Redesigning a minibinder for cereblon

The starting design is an 80-residue minibinder of four helices, and modelling finds no dependable way to seat it on its target, the protein cereblon from Cacopsylla melanoneura. Every structure and binding verdict here comes from computation, not experiment.

Target sequence: MSFSRVRLFFCILFALVNSNLEEVKEDYILCKSCGAEVSSALKIIDIKSPFGDNYHLESLFGVDVPVQELTNPYGIKFSVITVRSTLCVGEFGPWYSADSWFPGFAWKLCRCSKCNSHVGWVFEPIDSELETTTLERVTTSEQGFNALILSKVISEFYSDSLIYA

Starting binder: MSESFKKLFEKSPKEAKAYFKFRLEVRKLLKEMGLEQILDELVDAADRAGIKYDEEFMKEVIEELKKMVEKHKKEQEENQ

Here is the predicted structure of the unmutated complex.
């Protein structure tokens, strides 16, 4: 008999209507200060710093995200995630190799393109002649990545779930 | 994406054609209620719940959706 199956089908339908449907789609990582897009959950990658503490997975927007604590030379601690690319803007000026959390990468502060909030760092490989091996030959933009300060960004999906809670 | 597309490969050609027509009709009826966007999640959730899409089920779902569309249109007319 199809009666119970029909009832279950419509129970699912009504539950989805009430939950304001969110299939797992590209979730955006937004600047917490102004809402400008900074990155996407699909761009989250797992790059562990040898200088990091408390590396762990957190459930953010339905996926497990690597989070780690990194401390700068002034003792300020940041909980960060790593992403393949961002829309934040690297600060004007030179790249720094000193005190890099990621060996082999130079860094700049990265700021929201709209409101200038410090949302993280840009890391690019140091363009030195390290190549005797082919895998270490990288173009600056395609092999770089960013760290984002977790407290300075917000998942679009997470912010939506707070509205509907 | 939709688990229902994976299961299409498990059906006979006749069953696959009937299921595809069913899905198009459901999409049309949901669109009339402004709910087209939930279709893929609806069928995925139904598949995860183990709902089998035989001819009797598909006909009954379409019939009930048509009733919902008619109720929805009547309610919109009253709110105009």
């Amino acid at each position: 008999m199809s009666f119970s199956r029909v009832r279950l089908f419509f129970c699912i339908l009504f539950a989805l209507v009430n939950s304001n449907l969110e299939e797992v789609k590209e979730d955006y990582i937004l600047c917490k200060s102004c809402g400008a897009e900074v990155s996407s959950a699909l761009k989250i990658i797992d790059i562990k710093s040898p200088f990091g503490d408390n590396y762990h997975l957190e459930s953010l927007f339905g996926v497990d995200v690597p989070v780690q604590e990194l401390t700068n030379p002034y003792g300020i601690k940041f909980s960060v995630i790593t992403v393949r690319s961002t829309l934040c803007v690297g600060e004007f000026g030179p790249w720094y190799s000193a005190d890099s959390w990621f060996p082999g990468f130079a860094w700049k502060l990265c700021r929201c393109s709209k409101c200038n909030s410090h949302v993280g760092w840009v890391f690019e490989p140091i363009d030195s002649e390290l190549e005797t091996t082919t895998l270490e030959r990288v173009t600056t933009s395609e092999q770089g990545f960013n760290a984002l300060i977790l407290s300075k960004v917000i998942s679009e999906f997470y912010s939506d779930s707070l509205i509907y809670a | 994406m939709s688990e229902s597309f994976k299961k299409l490969f498990e059906k006979s050609p006749k069953e696959a054609k009937a299921y595809f027509k069913f899905r198009l009709e459901v999409r049309k009826l949901l669109k009339e209620m402004g709910l087209e966007q939930i279709l893929d999640e609806l069928v995925d959730a139904a598949d995860r719940a183990g709902i089998k899409y035989d001819e009797e089920f598909m006909k009954e779902v379409i019939e009930e959706l048509k009733k919902m569309v008619e109720k929805h249109k009547k309610e919109q007319e009253e709110n105009q």

What happens with Ile38→Val and Leu42→Tyr in the binder's third helix, plus Tyr53→Trp in the following loop? The variant is predicted to bind more weakly. It trims one aliphatic side chain and puts larger aromatics at the other positions, but neither design docks reliably, so contacts cannot explain the decline. The starting design remains the current lead.

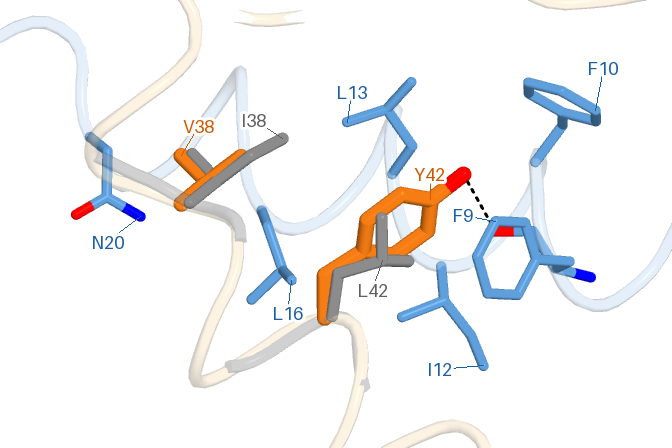
Leu42→Tyr and Ile38→Val are overlaid near target Phe9, Leu13 and Leu16, with old side chains gray, new ones orange and target residues blue. Only one of the repeated predictions is pictured each time, with dashes for its possible hydrogen bonds; the text counts only contacts that most of the models share.

How about Ile38→Lys with Met58→Phe in the fourth helix? Predicted binding is about the same. Adding a charge and a ring still leaves the binder's placement uncertain, and neither change is kept.

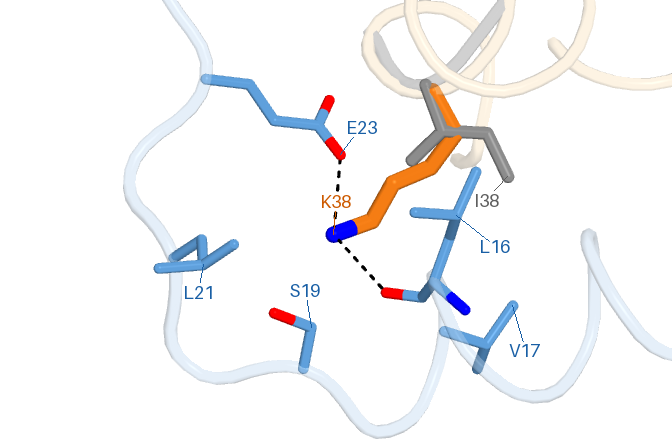
Ile38→Lys is overlaid near target Leu16, Leu21 and Glu23.

What comes of Phe5→Met in the first helix, with Asp40→Met and Glu41→Ile in the third? Together they are predicted to strengthen binding, and the variant becomes the current lead. The binder now has a defined position: Met5 rests on target Leu30 and Glu156, Met40 on target Phe157, and Ile41 on target Leu16. Replacing acids with nonpolar side chains plausibly suits those last hydrophobic partners, though no change is tested alone.

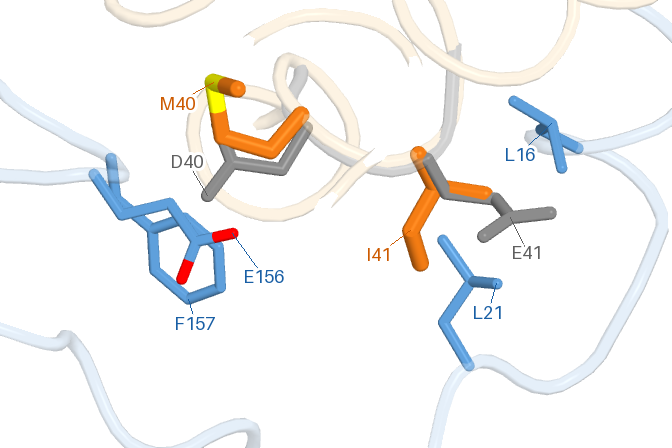
Glu41→Ile and Asp40→Met are overlaid near target Leu16, Leu21, Glu156 and Phe157.

What does Glu56→Val do in the fourth helix? It is predicted to weaken binding greatly and is dropped. Glu56 lies against target Ser2 and hydrogen bonds to it, whereas the valine variant has no reliable placement. Valine's side chain cannot make that bond and is less suited to a helix, and either could contribute.

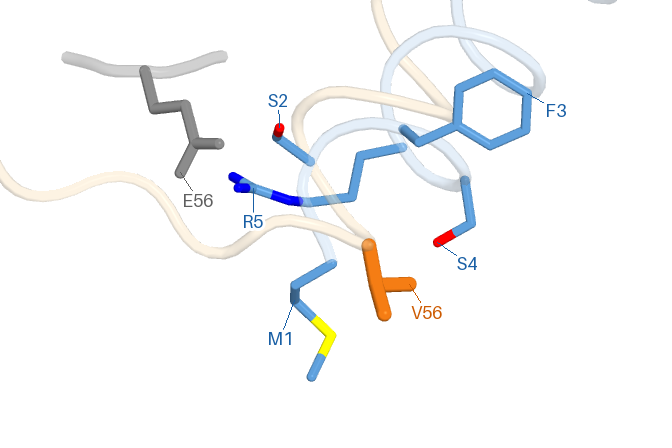
Glu56→Val is laid onto the earlier pose beside target Met1, Ser2 and Phe3.

How does Ser12→Pro fare in the loop after the first helix? This design is expected to be a stronger binder and takes over as the current lead. Ser12 has no lasting partner, while Pro12 sits against target Ile154. The binder shifts: Met5 moves from target Leu30 and Glu156 to Glu58 and Leu60, and a backbone hydrogen bond forms with target Lys32 as one with target Glu156 disappears. Proline may help by stiffening the loop while offering a nonpolar ring.

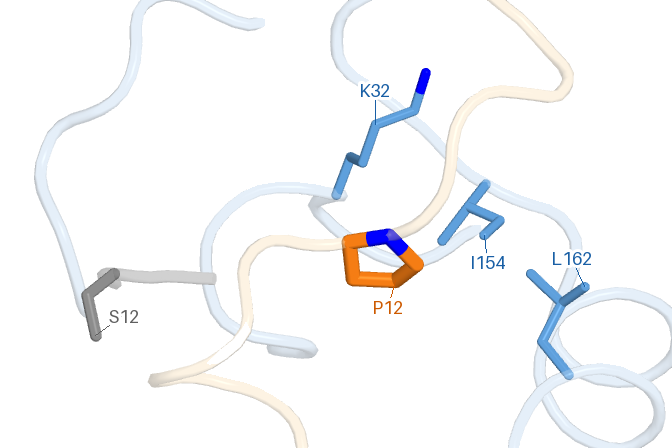
Ser12→Pro is overlaid near target Lys32, Ile154 and Leu162.

What if Tyr53→Trp is combined with Glu64→Leu and Leu65→Lys in the fourth helix? The set is computed to be highly unfavorable, so the current lead stands. Beforehand, Glu64 and Leu65 both touch target Phe10, and Tyr53 only grazes the target. In the shifted complex, Trp53 meets that ring, Leu64 moves to target Phe14, Val17, Asn18 and Leu21, and Lys65 has no steady partner. Lysine may be a poor substitute for leucine against an aromatic surface, but the effects cannot be separated.

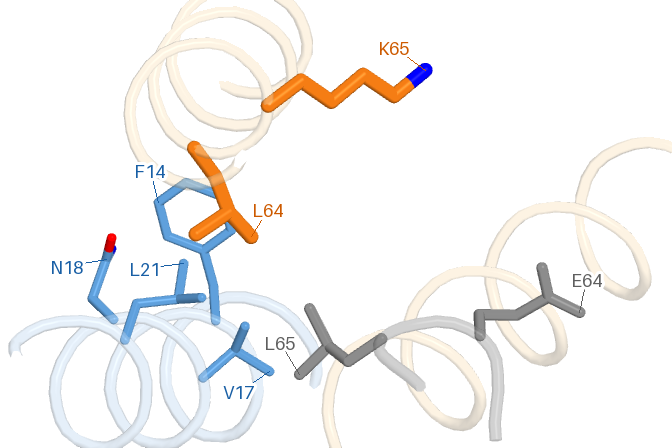
Glu64→Leu and Leu65→Lys are overlaid near target Phe14, Val17, Asn18 and Leu21.

What follows from Phe20→Asn in the second helix? The variant is predicted to bind far more weakly and is set aside. Phe20 spans target Leu30, Gly35, Ile154 and Ser159, and with asparagine the binder no longer docks convincingly. A small polar amide probably cannot fill the largely nonpolar space that the ring occupies.

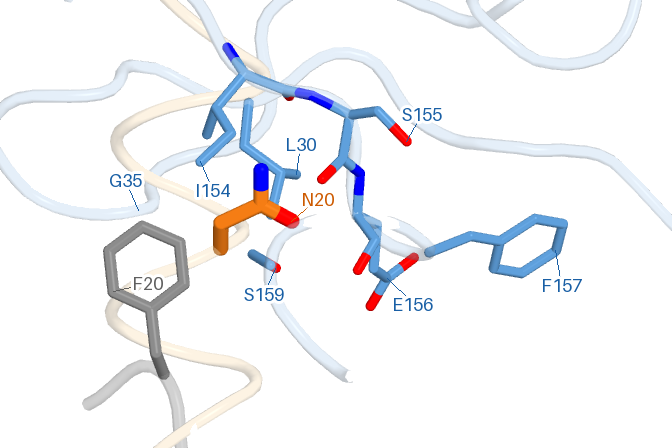
Phe20→Asn is laid onto the earlier pose among target Leu30, Gly35, Ile154 and Ser159.

Where do Glu10→Gly in the loop and Ala45→Phe in the third helix take the design? It is predicted to bind more tightly, and both changes carry forward. Position 10 only brushes the target before and after, while position 45 keeps target Ile12 as its partner. Phenylalanine may cover that hydrophobic residue more fully, and glycine may let the loop relax, but their shares are unknown. Elsewhere, binder Met1 and Met5 gain contact with target Tyr158 and binder Ser4 hydrogen bonds to target Glu58, while backbone bonds to target Lys32 and Tyr158 are lost.

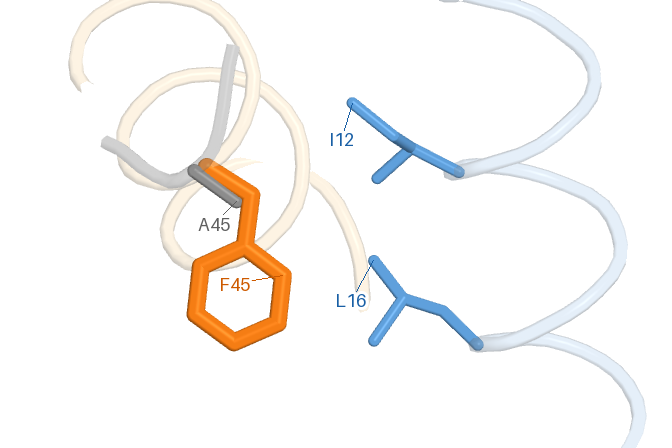
Ala45→Phe is shown with target Ile12 and Leu16.

What is the effect of Ala16→Val in the second helix? It is predicted to weaken binding, so alanine stays. Ala16 skims target Ser33 and Cys34, and valine makes fuller contact with the serine. However, binder Arg23 loses its salt bridge to target Glu37, and binder Phe20 leaves target Leu30. The branched side chain may nudge its helix out of position.

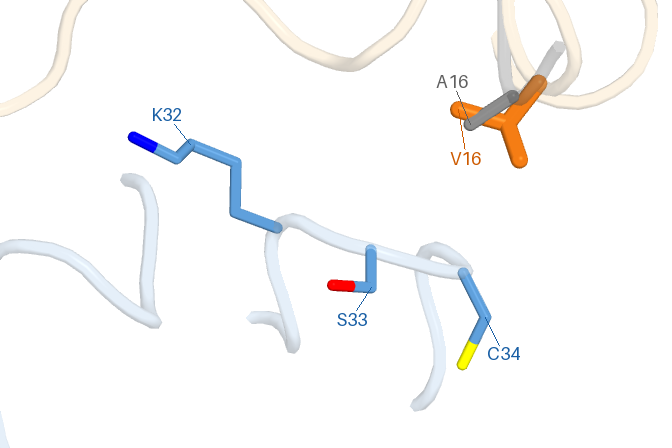
Ala16→Val is shown beside target Lys32, Ser33 and Cys34.

How does the binder respond to Pro12→Asp, Leu24→His in the second helix, and Leu65→Ile? A much weaker binder is expected, and none is kept. In the current lead, Pro12 meets target Ile154, Leu24 meets target Asp160, Ile163 and Tyr164, and Leu65 meets target Phe10. The variant cannot be placed with confidence. Putting a charge where proline faced isoleucine could be costly, but this round cannot single out a cause.

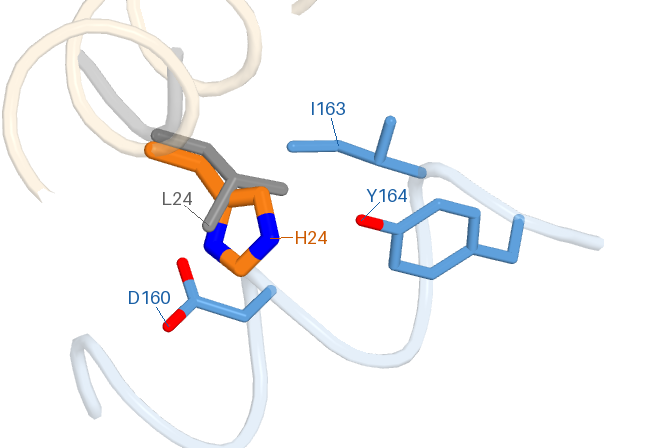
Leu24→His is laid onto the earlier pose near target Asp160, Ile163 and Tyr164.

What about Arg23→Gln in the second helix, with Ile38→Met and Leu42→Ile? These are predicted to weaken binding sharply and are discarded. Arg23 forms salt bridges with target Glu37 and Glu156, while Ile38 and Leu42 between them cover target Phe9, Ile12, Leu13, Leu16 and Leu21. No dependable arrangement survives the changes. Losing the positive charge may matter, as may reshaping side chains that fit against the target's helix.

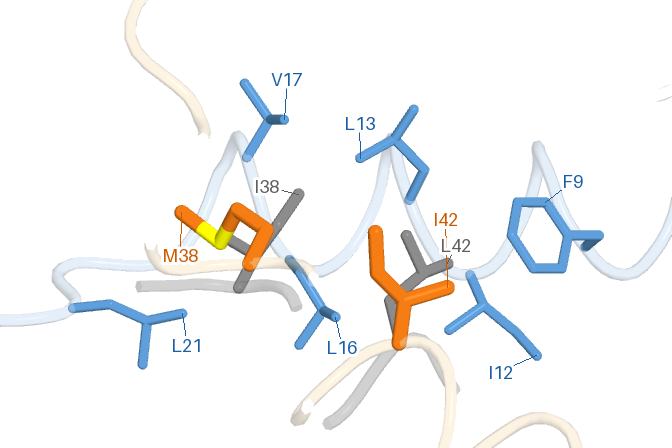
Leu42→Ile and Ile38→Met are shown with target Phe9, Ile12, Leu13 and Leu16.

What does Ala16→Leu bring? It is computed to be strongly unfavorable, and alanine again stays. Leucine presses on target Cys34, which alanine only skims. Some contacts appear elsewhere, but binder Lys6, Leu8 and Phe9 lose touch with target Tyr158, Glu58 and Leu60, respectively. Taken with valine, this suggests that position 16 has little spare room.

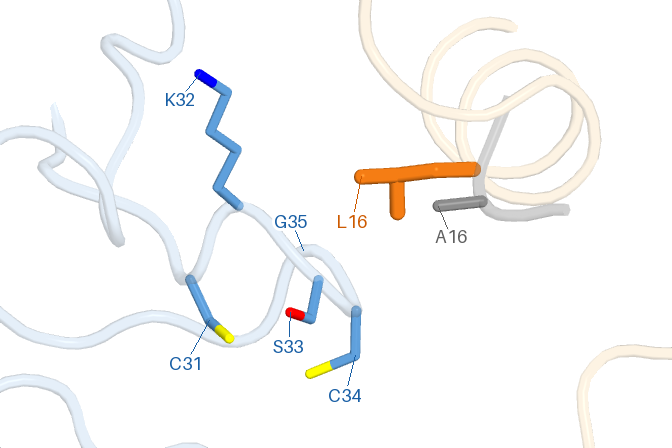
Ala16→Leu is shown beside target Ser33, Cys34 and Gly35.

How do Ile41→Phe and, in the fourth helix, Val61→Phe perform? The variant is predicted to bind much more weakly, leaving the current lead in place. Ile41 lies against target Leu16 and Leu21, and Val61 against target Phe9 and Phe10. With both rings added, the docking becomes uncertain. The positions remain hydrophobic, so size or shape at one or both is the likelier problem.

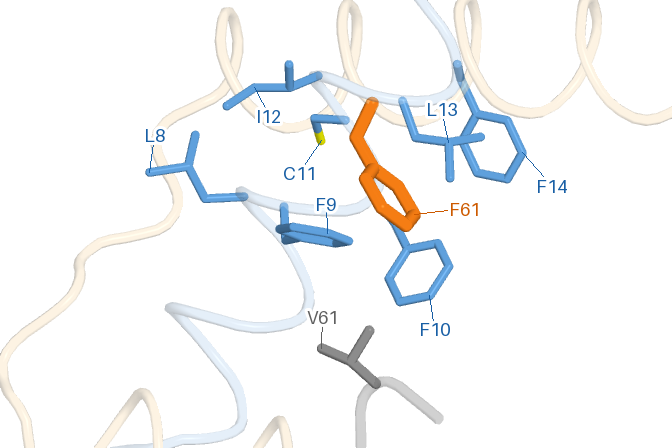
Val61→Phe is laid onto the earlier pose near target Phe9, Phe10 and Leu13.

What happens with Leu35→Gln in the third helix? This design is expected to be a far weaker binder and is not adopted. Leu35 touches target Val17, and the glutamine variant finds no settled position. That contact appears to need a nonpolar partner, since valine's side chain offers an amide no hydrogen bond.

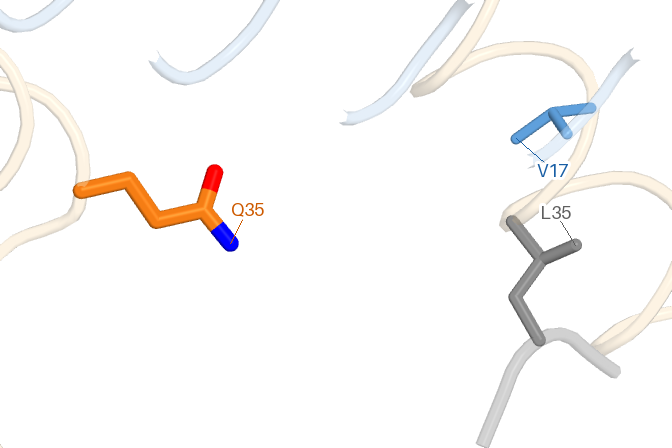
Leu35→Gln is laid onto the earlier pose beside target Val17.

And Met5→Ala in the first helix? Predicted binding is essentially unchanged, and methionine is retained. Met5 touches target Leu60 and Tyr158, while alanine keeps only the tyrosine, and binder Asp47 gains contact with target Lys114. A long side chain seems dispensable here.

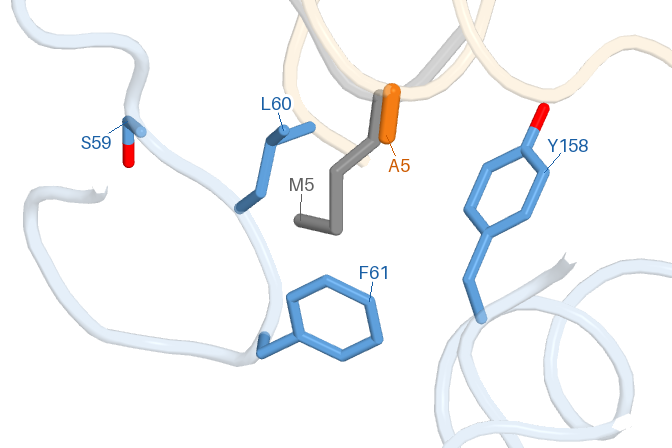
Met5→Ala is shown with target Leu60, Phe61 and Tyr158.

What results from Lys17→His in the second helix? The change is computed to be favorable and enters the current lead. Lys17 has no persistent contact, but histidine settles against target Tyr164, as do binder Pro12 and Phe20. Binder Lys11 also hydrogen bonds to the backbone of target Ile163. Gathering rings around the tyrosine plausibly outweighs the packing lost at target Leu30, Glu37 and Ile163.

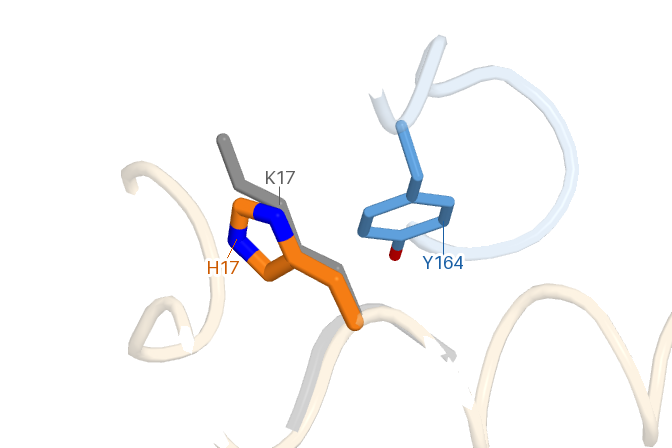
Lys17→His is shown beside target Tyr164.

How do Leu24→Gln and, in the third helix, Gln37→Tyr turn out? The pair is predicted to strengthen binding and is carried forward. Leu24 simply rests on target Asp160, whereas Gln24 also reaches target Tyr164 and hydrogen bonds to the backbone of target Ser159, Asp160 and Leu162. Tyr37 keeps its predecessor's contacts with target Leu21 and Glu23 but not Glu22. An amide satisfying exposed backbone is an appealing explanation, although the new tyrosine may contribute too.

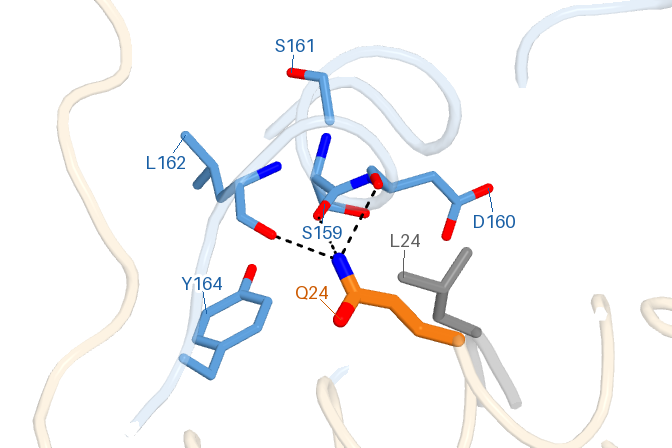
Leu24→Gln is shown with target Ser159, Asp160, Leu162 and Tyr164.

What do Phe9→Arg in the first helix and His17→Lys do together? The variant is predicted to bind far more weakly, and both are rejected. Binder Phe9 nestles among target Leu60, Phe61, Val153, Ile154, Ser155 and Tyr158, with a backbone hydrogen bond to target Lys32. Arginine trades all this for a salt bridge with target Glu58, and Lys17 gives up histidine's contact with target Tyr164. Vacating the hydrophobic pocket probably hurts, as does undoing an earlier gain.

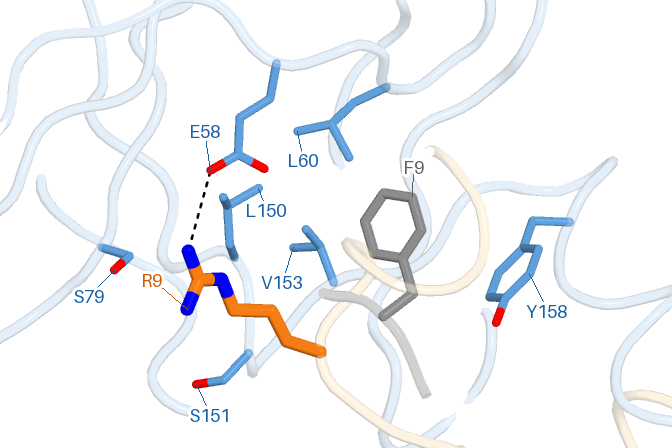
Phe9→Arg is shown with target Glu58, Leu60, Val153 and Tyr158.

The best design overall carries Phe5→Met, Glu10→Gly, Ser12→Pro, Lys17→His, Leu24→Gln, Gln37→Tyr, Asp40→Met, Glu41→Ile and Ala45→Phe. It is predicted to bind far more tightly than the start, with a confidently modelled interface.

Final binder: MSESMKKLFGKPPKEAHAYFKFRQEVRKLLKEMGLEYILMILVDFADRAGIKYDEEFMKEVIEELKKMVEKHKKEQEENQ

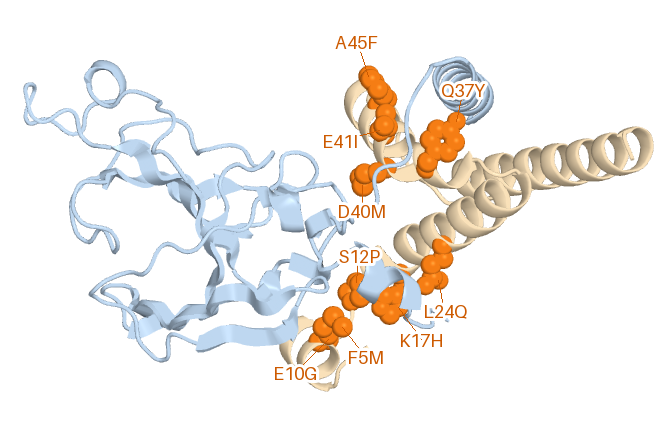
The whole final complex shows the target in pale blue and the binder in pale orange, with side chains that differ from the start as orange spheres.

The predictions favor a binder that covers two hydrophobic regions. Along the target's N-terminal helix, they favor nonpolar side chains: binder Leu35, Ile38, Ile41, Leu42, Phe45, Val61 and Leu65. Around target Ile154, Tyr158 and Tyr164, they favor the rings of binder Phe9, Pro12, Phe20 and His17. Polar groups complete the modelled interface, with binder Gln24 bonding to target backbone, binder Arg23 and Arg27 pairing with target acids, and binder Glu56 beside target Ser2.

The single changes argue against enlarging binder Ala16, putting polar amides at positions 20 or 35, or placing valine at 56. The combined changes warn, less decisively, against charges at binder positions 9, 12 and 65, bulky rings at 41 and 61, and removing the charge at 23.